Reading the interface of a minibinder against a DUF7572 domain-containing protein

The starting design is a helical minibinder of 79 residues that sits across loops and strands of its target, a DUF7572 domain-containing protein.

Target sequence: MTMRVQQVDVDMSGWCPVTRLYRTEDGEHIAVTVHDYMTANGSVAAFPATAEGFAVDLTPLWSTADAVTHEAALAMHGYILED

Starting design: SRVVRMLAGPEPPTAEELLQMVEDYKQFSPAERREARRAAMRRIERLARQLAAAGEDDTNLVAHLANMGHLASKFHKLD

The predicted pose of the binder on its target:
């Protein structure tokens, strides 16, 4: 089943990794983190999050090494990013 | 301060604790803010080294590091 999400305009800038916050159509939040290790391929993981952008569970909802952008990873996992 | 002690410890702060740290930071003196920022930066550096040494996806470390980066960013924005 597909899930619609909208990027939340909360400053998620950090040192590493690069994280964006999304609100789902059912009112929950997920933080999607793209990280790039000095030695590793990039990977993307999604975590349940507060509205302020803090991950509430360090176990990801999903993760993938087959995508290198937030948008690609969201699409892979059945999310439709809306404006 | 409690924020500095928690950031110096090994345990990942919970989301509730991180939110409280942001609220506490708002009330800190400039000296207290500097110490909190230094503590956060030291933790970020330690986690980044651990993640690099792991050489693979440790999603728990990724989440922990992301939360610390968000904390540091929120501190910076309040300055």

The binder's fourth helix supplies most of the contacts, running from the target's T33, H35 and F47 toward its D11, M12 and F54. The second helix lies against target E52, F54 and V56, and the third reaches target W15 and Y37.

Each step edits the template, meaning the best design so far, and is compared with it. All structures here are computer predictions, and every outcome is calculated from the modelled interface rather than measured.

1. What does I44→T do in the binder's third helix? Computed binding stays about level, and the template is unchanged. Isoleucine rests against target W15, while the smaller, polar threonine finds no lasting partner. Other contacts fade as new ones form with target L58, so losses and gains may offset each other.

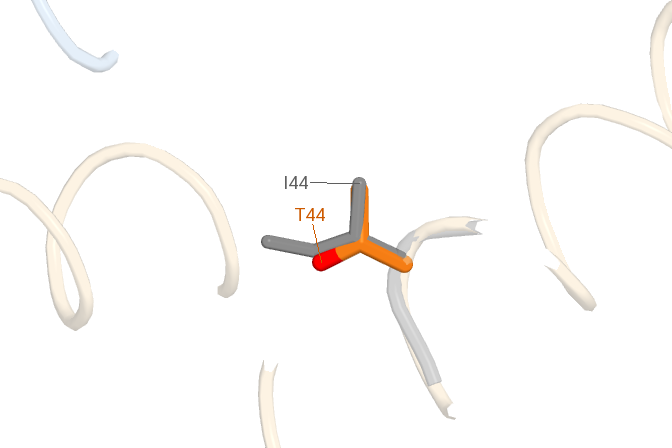
I44→T with the old binder laid onto the new pose, the old side chain gray and the new one orange; target residues, blue in close-ups, are too distant to be drawn here. The close-ups each come from a single predicted structure, whose polar contacts are dashed; the description keeps to bonds found in a majority of the models.

2. How does H70→N fare in the fourth helix? The design is predicted to bind far better and becomes the template. Histidine lies against target M12, G53 and F54. Asparagine still touches M12 and F54, and adds hydrogen bonds to the target backbone at E52 and G53. A compact polar side chain seems to fit between these loops better than a ring.

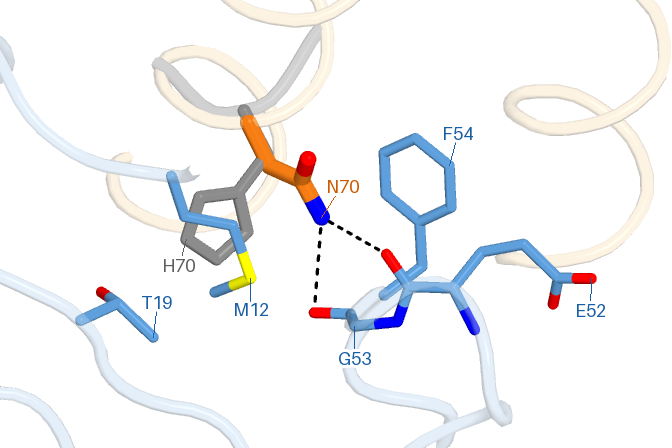
H70→N among target M12, T19, E52, G53 and F54.

3. What happens when A48→E puts a charge on the third helix? Computed binding hardly moves, so the template keeps alanine. The old side chain only grazes target Y37 and the new one only grazes target C16, suggesting a position at the edge of the interface.

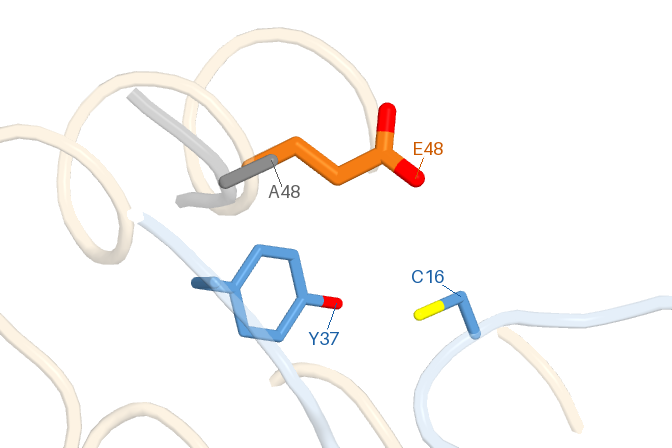
A48→E near target C16 and Y37.

4. What follows from N67→L, midway along the fourth helix? Computed binding goes down sharply, and the edit is dropped. Asparagine fits against target F54 and A55 and hydrogen-bonds to the A55 backbone. Leucine is similar in size but cannot make that bond. This is a plausible cause, though the variant has no reliable modelled placement to inspect.

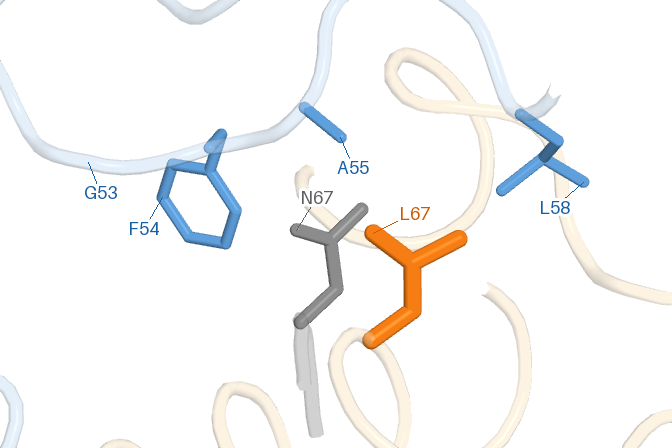
N67→L with target G53, F54, A55 and L58.

5. Does L18→I, an exchange of isomers in the second helix, matter? The variant is predicted to bind far worse, so leucine stays. Either side chain touches target F54, but with isoleucine, binder V22 loses that ring and binder V62 loses target T33 and F47. Branching closer to the backbone may shift how the whole binder sits.

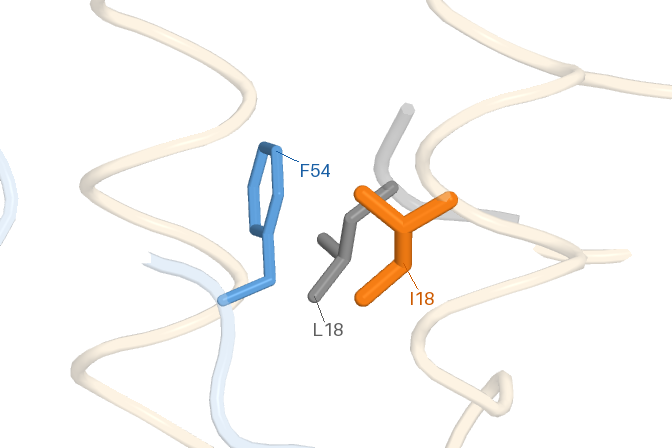
L18→I beside target F54.

6. What about L19→T/L51→Q/A63→I, spread over three helices? Computed binding falls steeply, and none is kept. In the template, binder L19 meets target E52 and F54, binder L51 meets target Y37, and binder A63 meets target F47 and L58. The variant cannot be placed with confidence. Lost hydrophobic surface or crowding at position 63 could be responsible, but the edits cannot be judged separately.

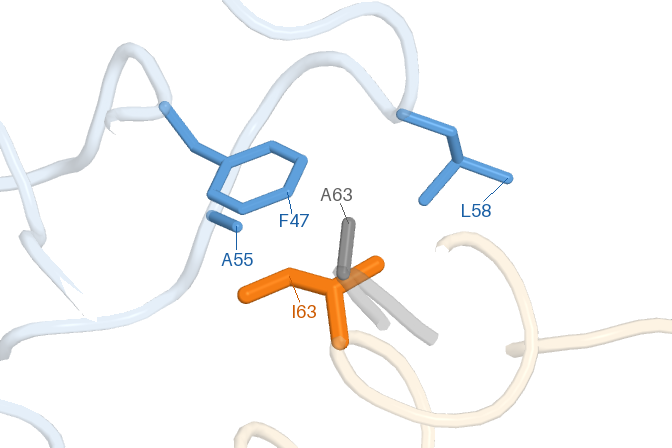
A63→I with target F47, A55 and L58.

7. How does a flexible side chain do with N67→M? This design is predicted to bind much worse, and asparagine remains. Methionine, like leucine, lacks the amide that bonds to the backbone of target A55, and again no dependable pose emerges. Together, the two replacements suggest that hydrophobic contact cannot stand in for that polar group.

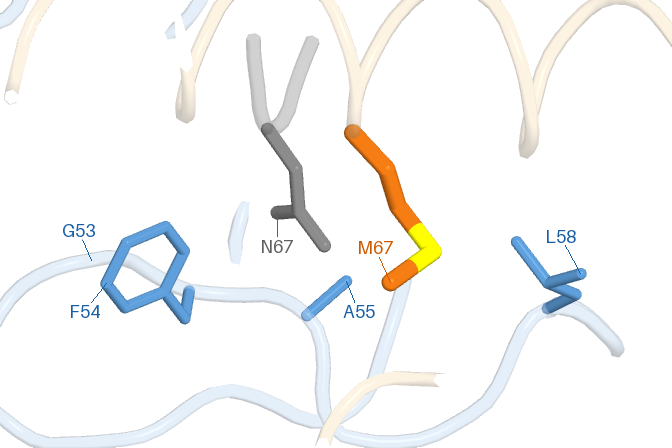
N67→M with target G53, F54, A55 and L58.

8. What is the effect of adding a hydroxyl with A15→S in the second helix? Computed binding goes down, and the template stands. Both residues lie against target V56, so the contacts alone do not explain it. Perhaps a polar group is a poorer neighbor for valine's methyl groups.

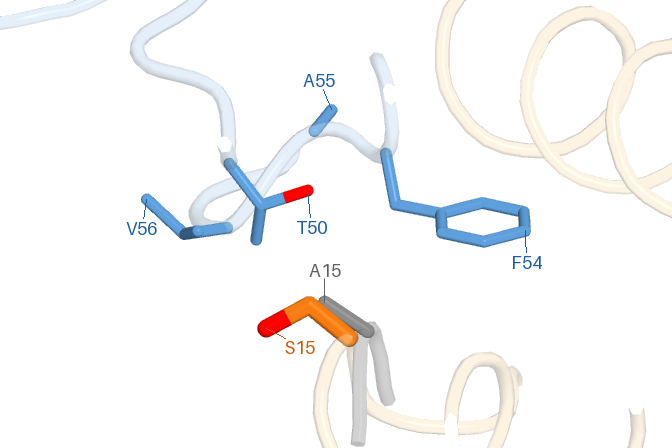
A15→S near target T50, F54, A55 and V56.

9. Where does V62→L, early in the fourth helix, lead? The design is predicted to bind worse and is set aside. Valine touches T33, H35 and F47 on the target's strands, whereas leucine loses F47 despite being larger. Shape appears to count here as well as hydrophobicity.

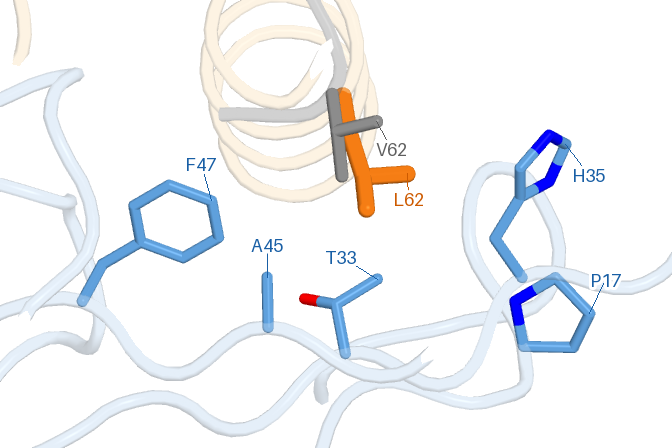
V62→L among target P17, T33, H35, A45 and F47.

10. What does D57→L do in the loop before the fourth helix? Computed binding declines, so aspartate is retained. In the template it touches target N41 and G42 and hydrogen-bonds to target T39 and the G42 backbone. Leucine leans on target H35 and G42 without those bonds, and binder L65 loses target Y37. The nonpolar contact probably fails to repay these losses.

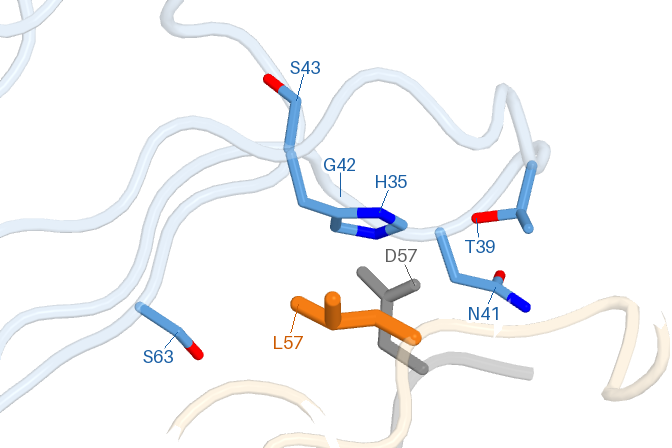
D57→L with target H35, T39, N41, G42, S43 and S63.

11. How does D57→S/A72→I/S73→L turn out, in that loop and the fourth helix? It is predicted to bind far worse and is discarded. Serine 57 gives up aspartate's hold on the target, and isoleucine 72 loses alanine's contact with target W15. Leucine 73 presses on target D11, M12 and S13, which serine only brushes, while binder N70 loses M12 and binder L65 loses target Y37. The blame cannot be pinned on one edit.

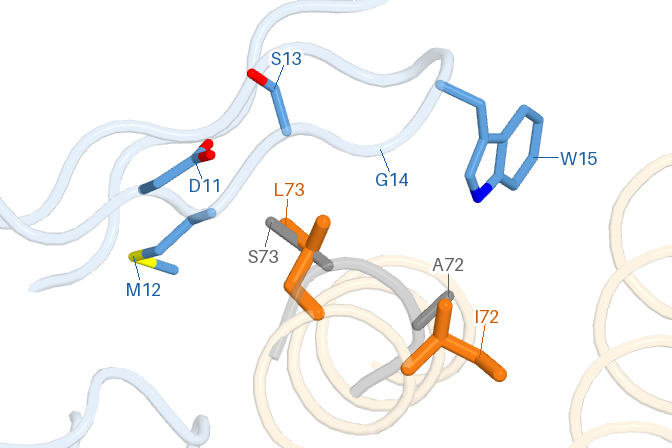
S73→L and A72→I beside target D11, M12, S13, G14 and W15.

12. What comes of A48→E/E56→G/V62→I, in the same loop and its flanking helices? Computed binding goes up, and all three edits enter the template. Binder positions 48 and 56 only skim the target before and after. Isoleucine 62 keeps valine's contacts with target T33, H35 and F47 and also reaches P17, perhaps because it extends valine's branched shape. A48→E alone makes little difference in step 3, but the glycine's added flexibility could contribute, so the credit stays shared.

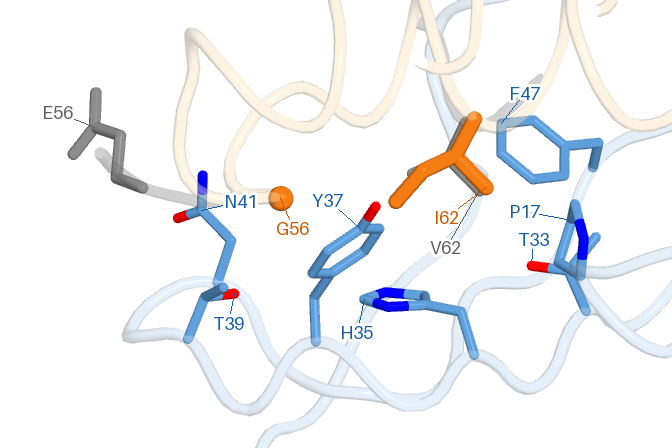
V62→I and E56→G with target P17, T33, H35, Y37, T39, N41 and F47.

13. What if G69→F adds a ring to the fourth helix? The variant is predicted to bind worse, and glycine stays. Its backbone hydrogen bond to target W15 gives way to phenylalanine's contacts with target W15 and P17. The ring may keep the helix from approaching as closely.

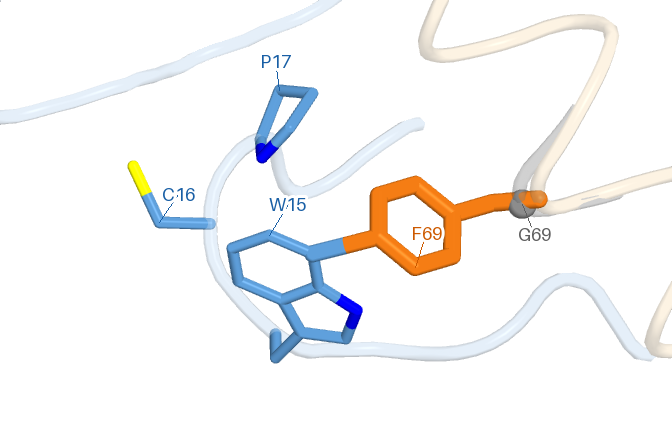
G69→F beside target W15, C16 and P17.

14. How does G56→A/T59→Y/N70→H, in the loop and fourth helix, compare? Computed binding goes down, leaving the template as it is. Alanine 56 touches target T39 and bonds through its backbone to target H35. Tyrosine 59 keeps threonine's contact with target P60 and adds target A45, F47 and S63. Histidine 70, however, loses target M12 and the bond to the G53 backbone. Step 2 makes histidine the likeliest cause, although it is not isolated here.

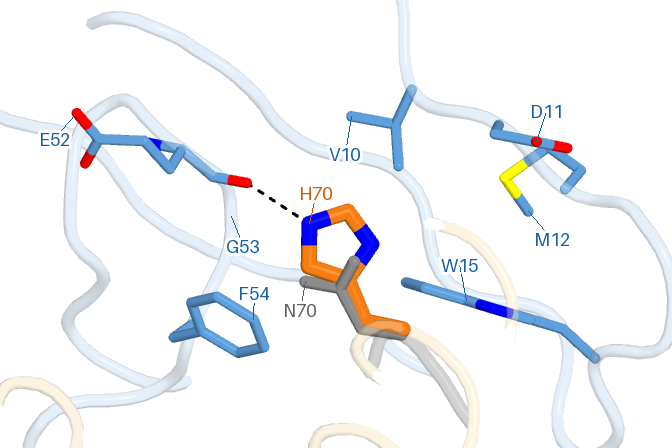
N70→H among target V10, D11, M12, W15, E52, G53 and F54.

15. What happens when N70→S shortens that side chain? The design is predicted to bind better and becomes the template. Serine preserves the contacts with target M12 and F54, but hydrogen-bonds to the target backbone at S13 instead of E52 and G53. The progression from histidine through asparagine to serine suggests a tight space suited to a small polar group.

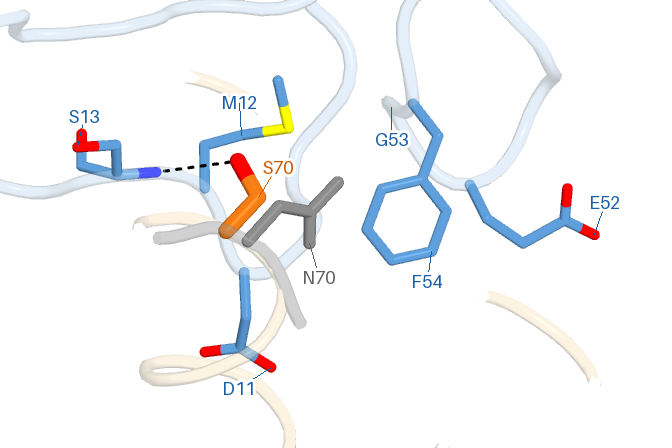
N70→S among target D11, M12, S13, E52, G53 and F54.

16. What does A8→G/A66→M/K74→R bring to the first and fourth helices? Computed binding drops a long way, and the edits are left behind. Binder position 8 has no stable target contact either way. Alanine 66 lightly touches the target, whereas methionine reaches across its T19, A31, T33, F47 and A55. Arginine 74 retains target E52 but loses lysine's contact with F54 and bond to the D11 backbone. Binder S70 also switches its bond from target S13 to G53. Crowding at 66 and the losses at 74 are both plausible causes.

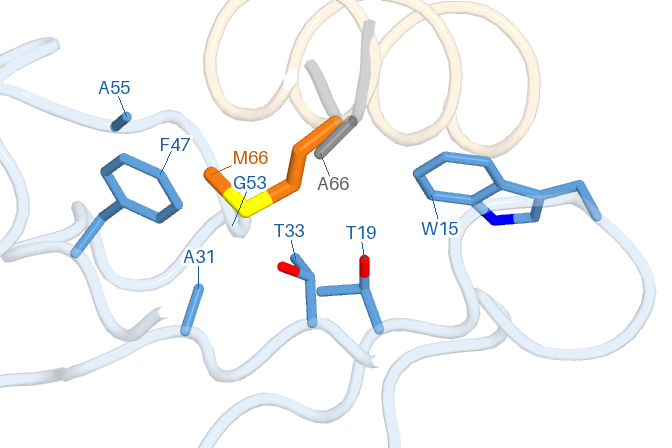
A66→M with target W15, T19, A31, T33, F47, G53 and A55.

17. How does A66→E do on its own? It is predicted to bind far worse, so alanine stays. Glutamate hydrogen-bonds to target T19 and lies against T33, yet binder L65 loses target P17 and binder S70 loses target M12. As with methionine, a long side chain may disturb the seating of the helix, and burying a charge could add to the cost.

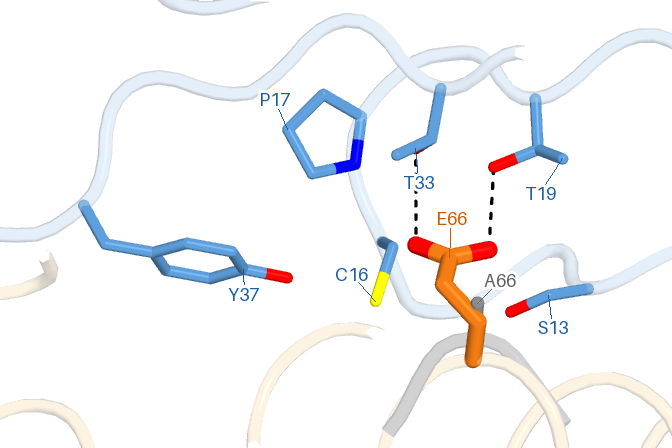
A66→E with target S13, C16, P17, T19, T33 and Y37.

The best design overall is the template from step 15, which differs from the start by A48→E/E56→G/V62→I/H70→S. It is predicted to bind far better than the start, and its interface is modelled with confidence.

Final design: SRVVRMLAGPEPPTAEELLQMVEDYKQFSPAERREARRAAMRRIERLERQLAAAGGDDTNLIAHLANMGSLASKFHKLD

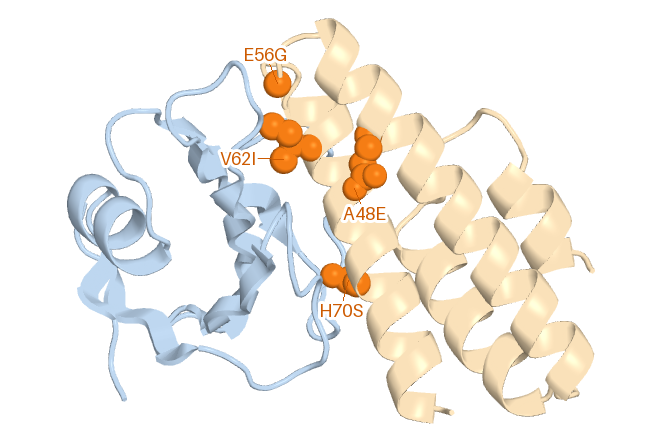
The whole final complex, with the target pale blue, the binder pale orange and the side chains that differ from the start as orange spheres.

For this target, the predictions favor a binder that surrounds target F54 with its own L18, L19, V22 and L71, and meets the target's strands with isoleucine or valine at 62 beside alanine at 63. They also favor polar side chains that reach the backbone of the target's loops: asparagine at binder position 67, serine at 70 and, less certainly, lysine at 74. Aspartate is preferred to leucine at 57, while positions 44 and 48 tolerate the edits tried.

The predictions argue against hydrophobic replacements at binder position 67, histidine at 70, isoleucine at 18, leucine at 62 and serine at 15. They favor keeping alanine at 66 and glycine at 69, where variants with larger side chains gain local contacts yet lose computed binding.